The starting design was a 63-residue minibinder directed at a hemerythrin domain-containing protein from Sphingomonas. All structures and binding effects described here were computed, and none was measured.

Target sequence: MLGWGIVLIGRAVLSEEHRELDALAKRILVEIAGDGPSVELSSLRWRLNRVLTKHLALEDQLLYPILRANPVTASLAEQVLKEVGGTAATYTAYHAAWPIERIQEDWEAFRAATRDVMTLLRRRILREERDLFPRASWPGADGR

Starting binder sequence: SKRVNIFIRANPADPKVRRLLRELREEFPDVVIAELKGGYINIIVLERDSDRAVEMVKEAARQ

In silico complex, binder last:
């Protein structure tokens, strides 16, 4: 936060993070299709947690407040937030609810909770890429 | 006229950030600048001003 500089934040940065999150979600869904926790699952979960919490904080602190302050995008931003605005809280509760001991004790409940959270995440990504990012009026530096 | 958002992460206490924001206000009388938590700043300009405003941001970032 205390930074040495000015960083222009654009659509390309956020869309790249969306691609990374979507790939992690898909990998995790492959791992939970098995009979129990795989060796890959813990590293995938750690990386998802790191990338997703940073990404959602950026969106909740930058993207949505900015879109809500612009009359052209405010109504759409509020509509999308009604549908997906609880993602960070839901994910945080999910992550806290599933330490490794519980995952090992109740694999089926973990699989179900994980599918639900990944569906929620991927729905938010889809809505943002389809409905918000094209209408956010990105200036030309990153609007490619 | 359509408005566009220029999103930056920057420390608002940094003298070069403060200078950039002052220069934007002087050059673009209709600019709206919203300082957000976490060191994020939204600069809202008219579309016709956006290329010049982005260049001012990039110049400040190079300093």
């Amino acid at each position: 936060m205390l930074g040495w500089g000015i960083v222009l934040i654009g659509r390309a940065v956020l869309s790249e993070e969306h691609r990374e999150l979507d790939a992690l979600a898909k990998r995790i869904l492959v791992e939970i299709a098995g009979d129990g926790p795989s060796v890959e699952l813990s590293s995938l979960r750690w990386r998802l947690n790191r990338v997703l919490t940073k990404h959602l904080a950026l969106e909740d602190q930058l993207l949505y407040p900015i879109l809500r302050a612009n009359p052209v995008t405010a109504s759409l931003a509020e509509q999308v937030l009604k549908e997906v605005g609880g993602t960070a809280a839901t994910y945080t509760a999910y992550h806290a609810a599933w330490p490794i001991e519980r995952i090992q004790e109740d694999w089926e409940a973990f699989r179900a909770a994980t599918r639900d959270v990944m569906t929620l995440l991927r729905r938010r990504i889809l809505r943002e890429e389809r409905d918000l990012f094209p209408r956010a009026s990105w200036p030309g530096a990153d609007g490619r | 006229s359509k408005r566009v958002n220029i999103f930056i992460r920057a420390n608002p206490a940094d003298p070069k950030v403060r200078r950039l924001l002052r220069e934007l206000r002087e050059e673009f009388p209709d600019v709206v600048i919203a300082e957000l938590k976490g060191g994020y700043i939204n600069i809202i300009v008219l579309e016709r001003d956006s290329d010049r405003a982005v260049e001012m941001v990039k110049e400040a970032a190079r300093q």

The binder's first strand lay alongside a loop near the target's N terminus, with backbone hydrogen bonds joining binder F7 to target I9 and binder R9 to target V7. Binder I8, A10, V17 and A61 gathered around target I6, and I8 also met target L8. On a neighbouring helical surface, binder F7 rested against target L62 and I66, binder N5 against I66, binder L36 against L62, and binder Y40 against L58 and L62. Each mutant was compared with its parent, the best design up to that point, and all changed positions belong to the binder.

## Mutant 1: position 5

Following the change of N to E at position 5, the binder was predicted to bind more weakly. Binder N5 had lain against target I66, whereas the mutant could not be placed reliably. A charged carboxylate may be harder to accommodate beside that hydrophobic residue than a neutral amide.

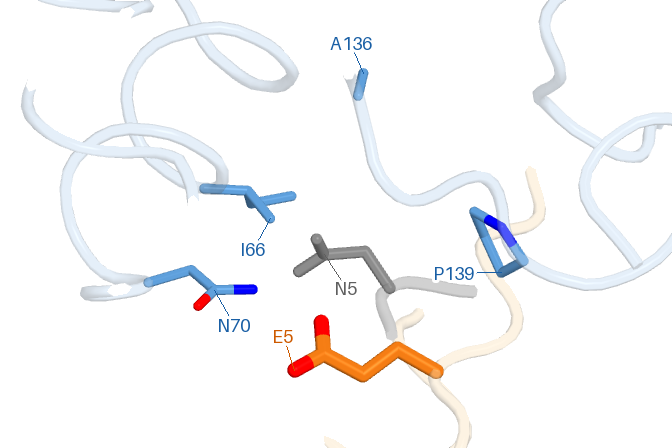
N to E at position 5 is shown near target I66 and P139, with the old side chain gray, the new one orange and target residues blue. Dashes in these pictures mark polar contacts in a single prediction; the description keeps to bonds found in a majority of the models.

## Mutant 2: positions 9 and 61

Relative to the parent, R to P at position 9 with A to V at position 61 weakened the predicted association. No dependable binding arrangement emerged. Proline lacks an amide hydrogen and could have disrupted the backbone pairing with target V7, while valine could have crowded target I6. The two effects were not separated.

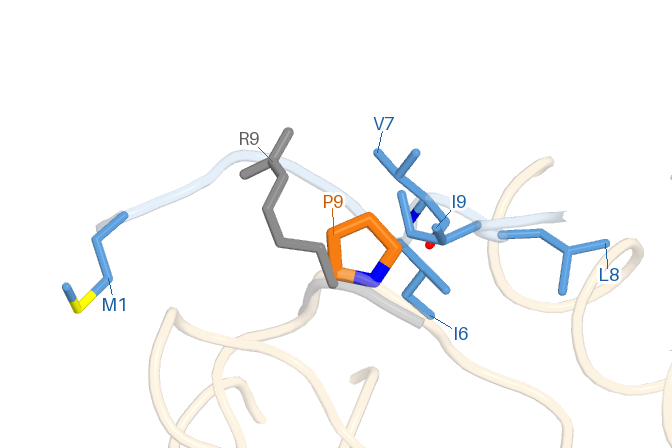
R to P at position 9 is overlaid on the parent's pose beside target I6, V7 and L8.

## Mutant 3: positions 40 and 42

The computed affinity conferred by Y to W at position 40 and N to L at position 42 trailed that of the parent. On the third strand, binder Y40 had covered target L58 and L62, and binder N42 had grazed target I66. The mutant's placement was uncertain. The larger indole may have fitted poorly, although either change could have been responsible.

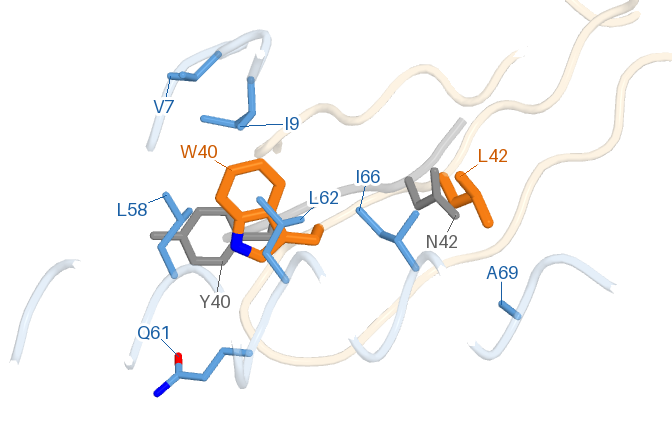
Y to W at position 40 and N to L at position 42 are shown with target L58, L62 and I66.

## Mutant 4: positions 10 and 58

The binder with A to E at position 10 and K to A at position 58 was expected to bind less avidly than the parent. Binder A10 had sat against target I6, while binder K58 only brushed target L8 and A141. The mutant had no well-defined pose, plausibly because glutamate brought bulk and charge into the nonpolar cluster around target I6.

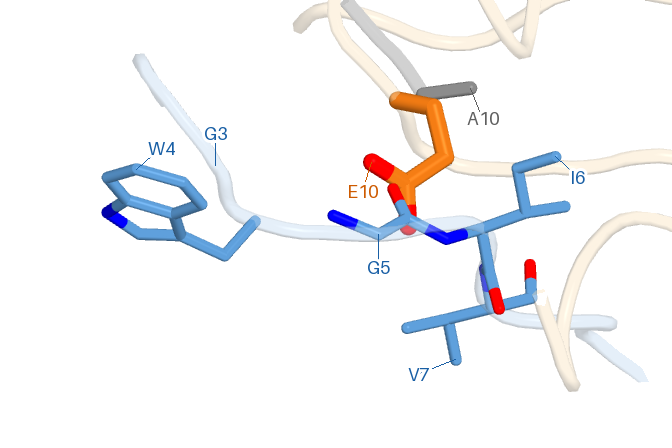
A to E at position 10 is overlaid on the parent's pose near target G5, I6 and V7.

## Mutant 5: position 8

With I to V at position 8, predicted binding was roughly preserved. The shorter side chain gave up close packing on target I6 and L8 and only skimmed target I6, V7 and I9. Binder V4 gained a contact with target P139, which may have compensated. The change was not kept.

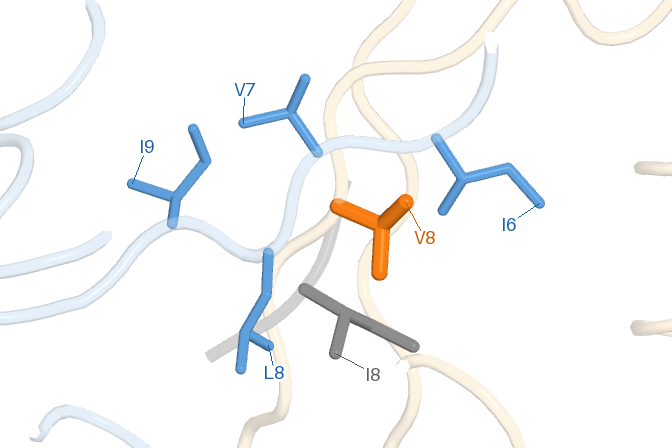
I to V at position 8 is shown with target I6, V7, L8 and I9.

## Mutant 6: positions 16 and 42

Modelled binding after K to S at position 16 and N to Y at position 42 was weaker. Binder K16 and N42 had made only glancing contacts, with target G5 and I66 respectively. These offered little explanation, and the mutant complex was too uncertain to interpret.

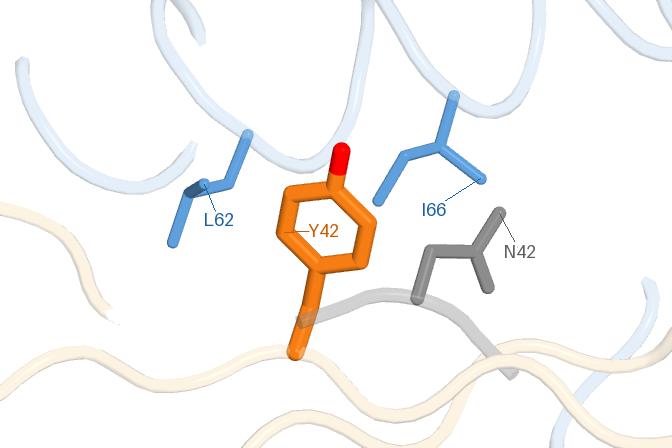
N to Y at position 42 is shown with target L62 and I66.

## Mutant 7: positions 7 and 42

Following F to R at position 7 and N to I at position 42, the binder was predicted to bind more weakly. Binder F7 had nestled among target I9, L62 and I66, and the mutant found no reliable placement. Burying arginine in that hydrophobic patch would probably be costly, although the loss of binder N42 may also have mattered.

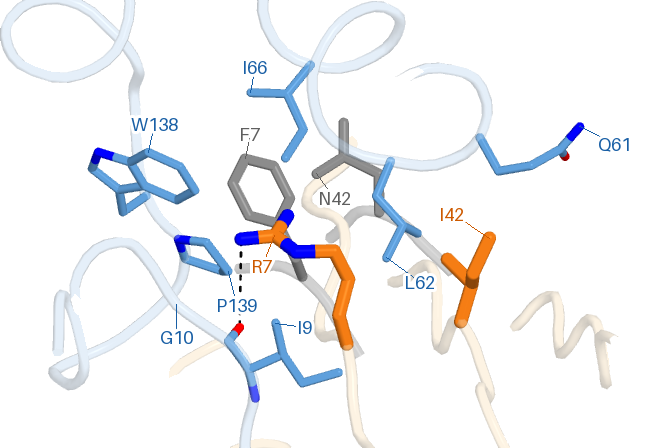
F to R at position 7 and N to I at position 42 are shown with target I9, L62 and I66.

## Mutant 8: positions 7 and 9

Relative to the parent, F to H at position 7 with R to E at position 9 left the predicted association about the same. Both positions kept their backbone hydrogen bonds to the target loop. Binder H7 still met target I9 but touched target L58 and Q61 in place of L62 and I66.

Binder D14 and Y40 gained contacts with target W4 and K54, respectively, while binder N5 and L36 lost theirs with target I66 and L62. The backbone pairing thus appeared to tolerate quite different side chains. Neither change was retained.

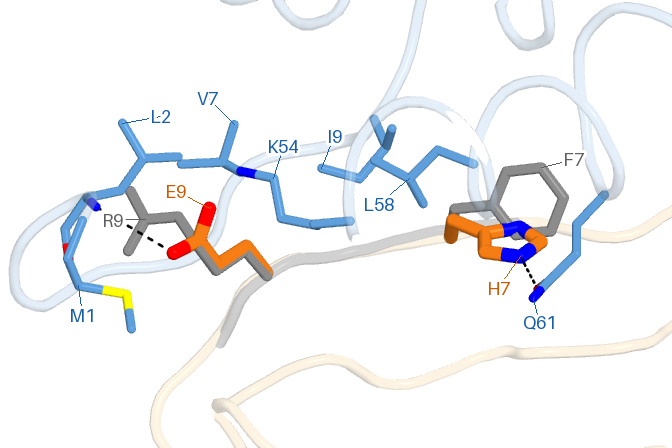
F to H at position 7 and R to E at position 9 are shown near target V7, I9, L58 and Q61, with the parent overlaid on the new pose.

## Mutant 9: positions 36 and 58

The computed affinity conferred by L to F at position 36 and K to Y at position 58 roughly equalled that of the parent. Binder F36 leaned on target L62 as leucine had, and binder Y58 only grazed target L8, A141 and R144. The aromatic rings seemed to add little useful packing, and the starting design remained the parent.

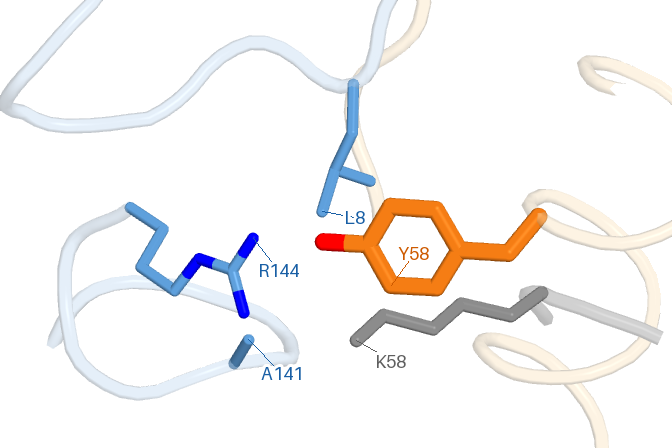
K to Y at position 58 is shown with target L8, A141 and R144.

## Mutant 10: positions 37 and 40

The binder with K to E at position 37 and Y to W at position 40 was expected to bind less avidly than the parent. Its pose was unresolved. Binder K37, in a loop, had no persistent target contact, so suspicion fell on the bulk of tryptophan beside target L58 and L62. This agreed with mutant 3, although neither mutant isolated the tryptophan.

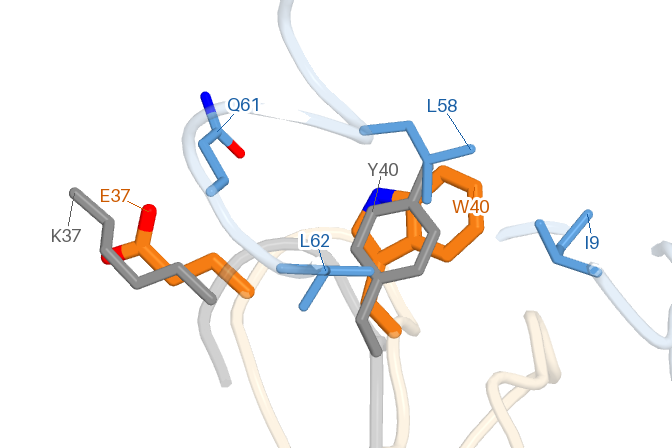
Y to W at position 40 and K to E at position 37 are shown with target L58, Q61 and L62.

## Mutant 11: positions 7 and 36

With F to M at position 7 and L to I at position 36, predicted binding was greatly enhanced. The binder shifted on the target. Binder M7 kept the backbone bond to target I9 and fitted against target I9, L58 and L62, while binder I36, on the second strand, met target Q61 instead of L62. Binder N5 exchanged its contact with target I66 for a hydrogen bond to the backbone of target Q61.

Flexible methionine may follow this aliphatic surface better than a rigid ring, and isoleucine generally suits a strand, but the credit could not be divided. This mutant became the parent.

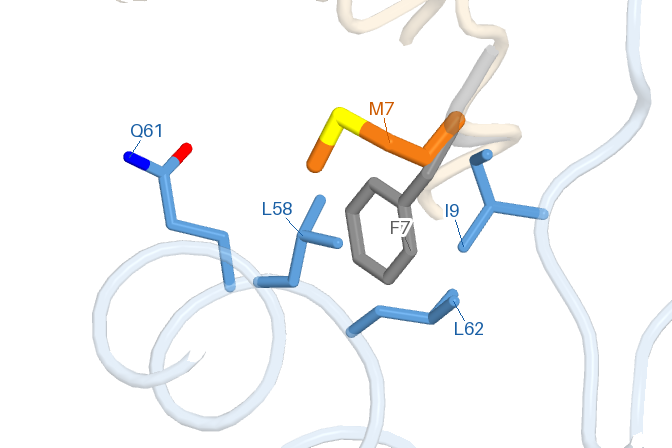
F to M at position 7 is shown near target I9, L58 and L62, with the earlier binder overlaid on the new pose.

## Mutant 12: positions 6 and 61

Modelled binding after I to V at position 6 and A to S at position 61 was about the same. Binder V6 brushed target L8 as isoleucine had, binder S61 stayed against target I6, and binder L20 joined that cluster. These modest changes apparently left the packing intact and were not carried forward.

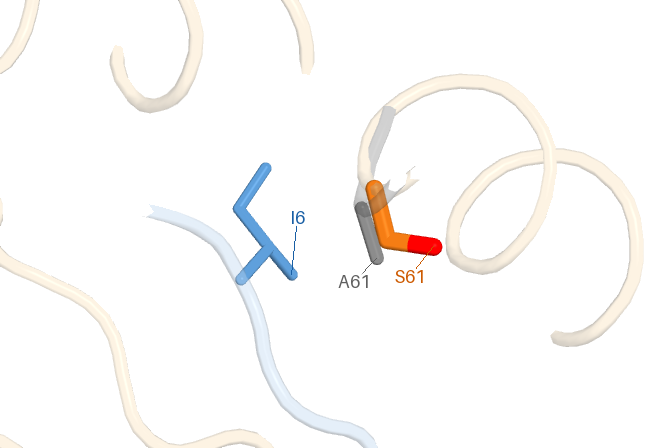
A to S at position 61 is shown with target I6.

## Mutant 13: positions 26 and 35

Following E to R at position 26 and E to I at position 35, the binder was predicted to bind more strongly. Neither position touched the target consistently before or after, so direct contacts did not explain the gain. Elsewhere, binder M7 left target L58 and reached target L63 and I66. Binder N5 returned to target I66 at the expense of its bond to target Q61, and binder Y40 lost a contact with target I9. An indirect effect on the binder's fold or charge was possible. Both changes were kept.

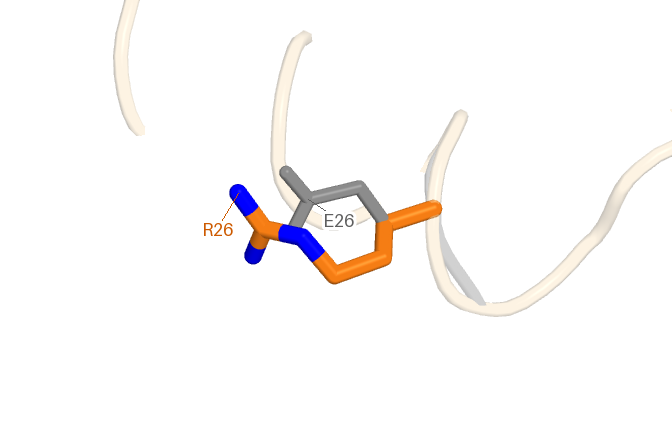
E to R at position 26 is shown with the earlier binder overlaid on the new pose and no target residue near enough to draw.

## Mutant 14: position 42

Relative to the parent, N to M at position 42 greatly weakened the predicted association. Binder N42 had by now settled against target L62. Methionine lay against target I66 instead, and binder M7 lost its contacts with target L63 and W138. The longer side chain may have disturbed the seating of M7. Leucine, tyrosine and isoleucine here had also accompanied weaker predictions, though always with a second change.

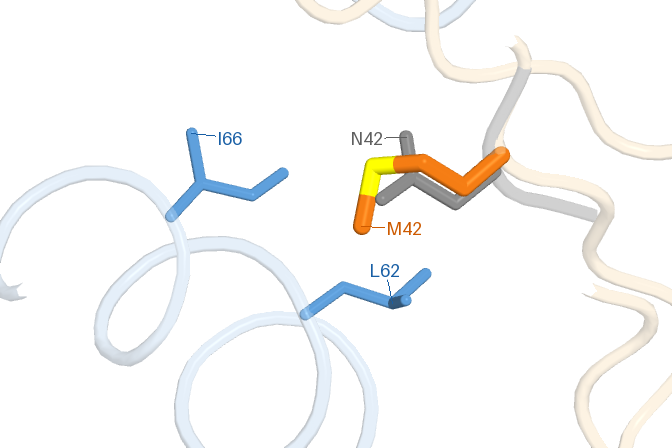
N to M at position 42 is shown with target L62 and I66.

## Mutant 15: positions 8 and 9

The computed affinity conferred by I to R at position 8 and R to W at position 9 fell far below that of the parent. Binder I8 had rested on target L8. Binder R9, besides pairing with target V7, had touched target I9 and formed a salt bridge with target E17. The mutant could not be positioned with confidence. Charge beside the target's leucine, loss of the salt bridge and the bulk of tryptophan could each have contributed.

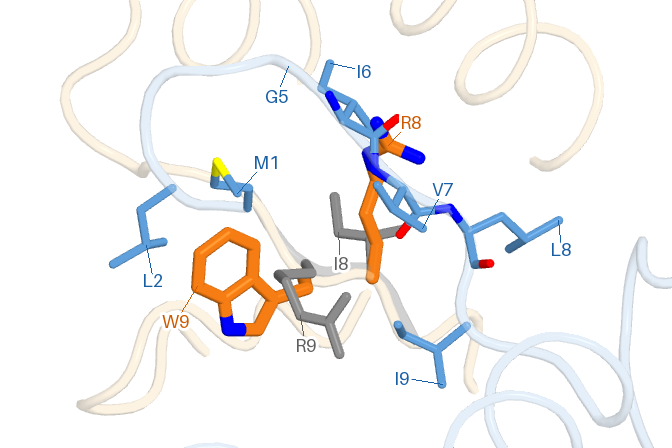
I to R at position 8 and R to W at position 9 are overlaid on the parent's pose near target I6, V7, L8 and I9.

## Mutant 16: positions 8 and 58

The binder with I to R at position 8 and K to V at position 58 was expected to bind far less avidly than the parent. No trustworthy pose remained. Valine could not reproduce the hydrogen bond from binder K58 to the backbone of target G140. Arginine again replaced the hydrophobic partner of target L8, making it a likely, though unisolated, cause.

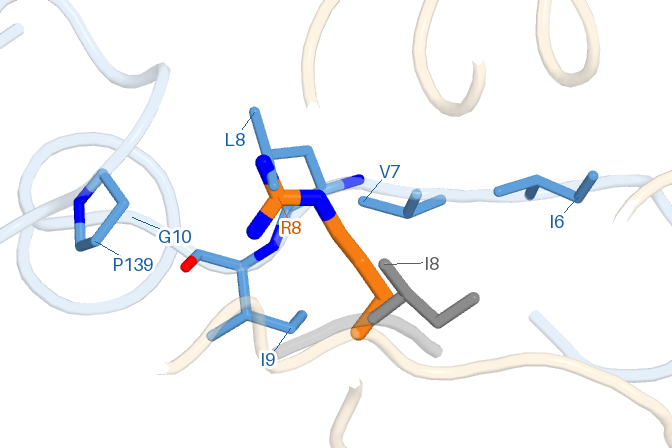
I to R at position 8 is overlaid on the parent's pose near target I6, L8 and P139.

## Mutant 17: position 40

With Y to A at position 40, predicted binding was enhanced. Alanine still touched target L58. Binder R9 gained a hydrogen bond to the backbone of target K54, and binder I36 gained packing against target Q61 and L62. Removing the ring probably let these residues approach the target helix, consistent with the weaker predictions for both mutants carrying tryptophan here. The change was kept.

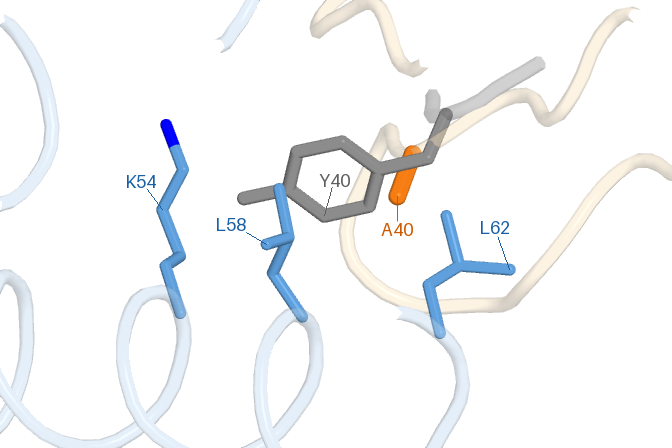
Y to A at position 40 is shown with target K54, L58 and L62.

## Mutant 18: position 7

Modelled binding after M to S at position 7 was far weaker. Binder M7 had reached target I9, L62, L63, I66 and W138, whereas the mutant had no clear placement. Serine can make the same backbone bond, so the loss probably reflected a side chain too short and polar to fill this site.

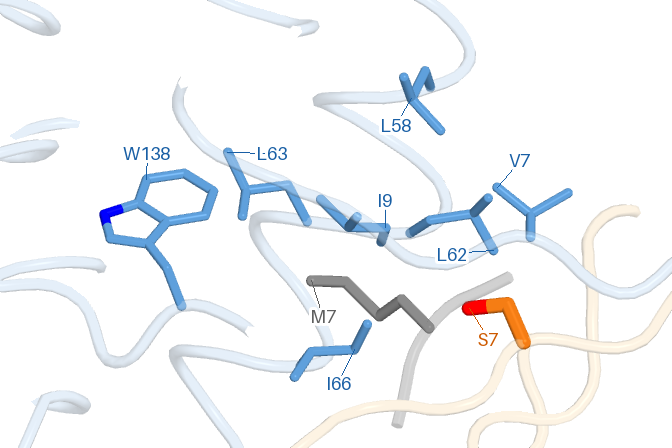
M to S at position 7 is shown with target I9, L62, L63, I66 and W138.

## Final design and target preferences

The best design was mutant 17, predicted to bind far more strongly than the starting design through a confidently modelled interface. It carried F to M at position 7, E to R at position 26, E to I at position 35, L to I at position 36 and Y to A at position 40.

Final binder sequence: SKRVNIMIRANPADPKVRRLLRELRREFPDVVIAIIKGGAINIIVLERDSDRAVEMVKEAARQ

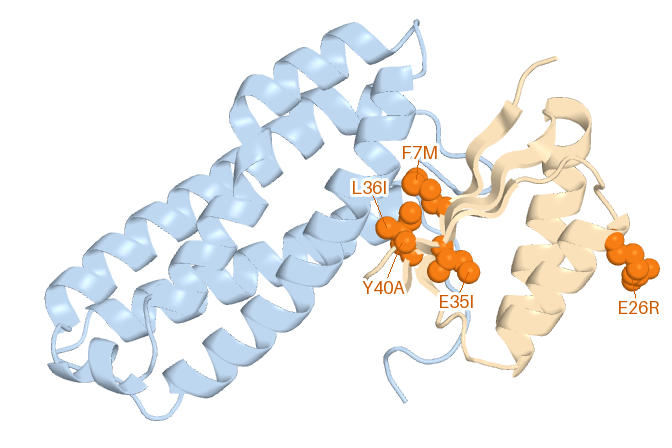
The final complex is shown with the target pale blue, the binder pale orange and side chains that differ from the start as orange spheres.

The predictions favored a binder strand paired through positions 7 and 9 with the backbone of target I9 and V7. Position 7 was best served by a long, flexible, nonpolar side chain, with methionine introduced alongside isoleucine at position 36. Position 8 suited an aliphatic residue beside target I6 and L8, and small residues at positions 10 and 61 joined binder V17 around target I6. Arginine at position 9 reached target E17 and K54, although glutamate was tolerated in an earlier paired change. Facing target L58 and L62, the favored residues were alanine at position 40 and asparagine at position 42.

The predictions disfavored glutamate at position 5, serine at position 7 and larger hydrophobic residues at position 42, most clearly methionine. Less certainly, because the evidence came from paired changes, they also argued against arginine at position 7 or 8, proline or tryptophan at position 9, glutamate at position 10 and tryptophan at position 40.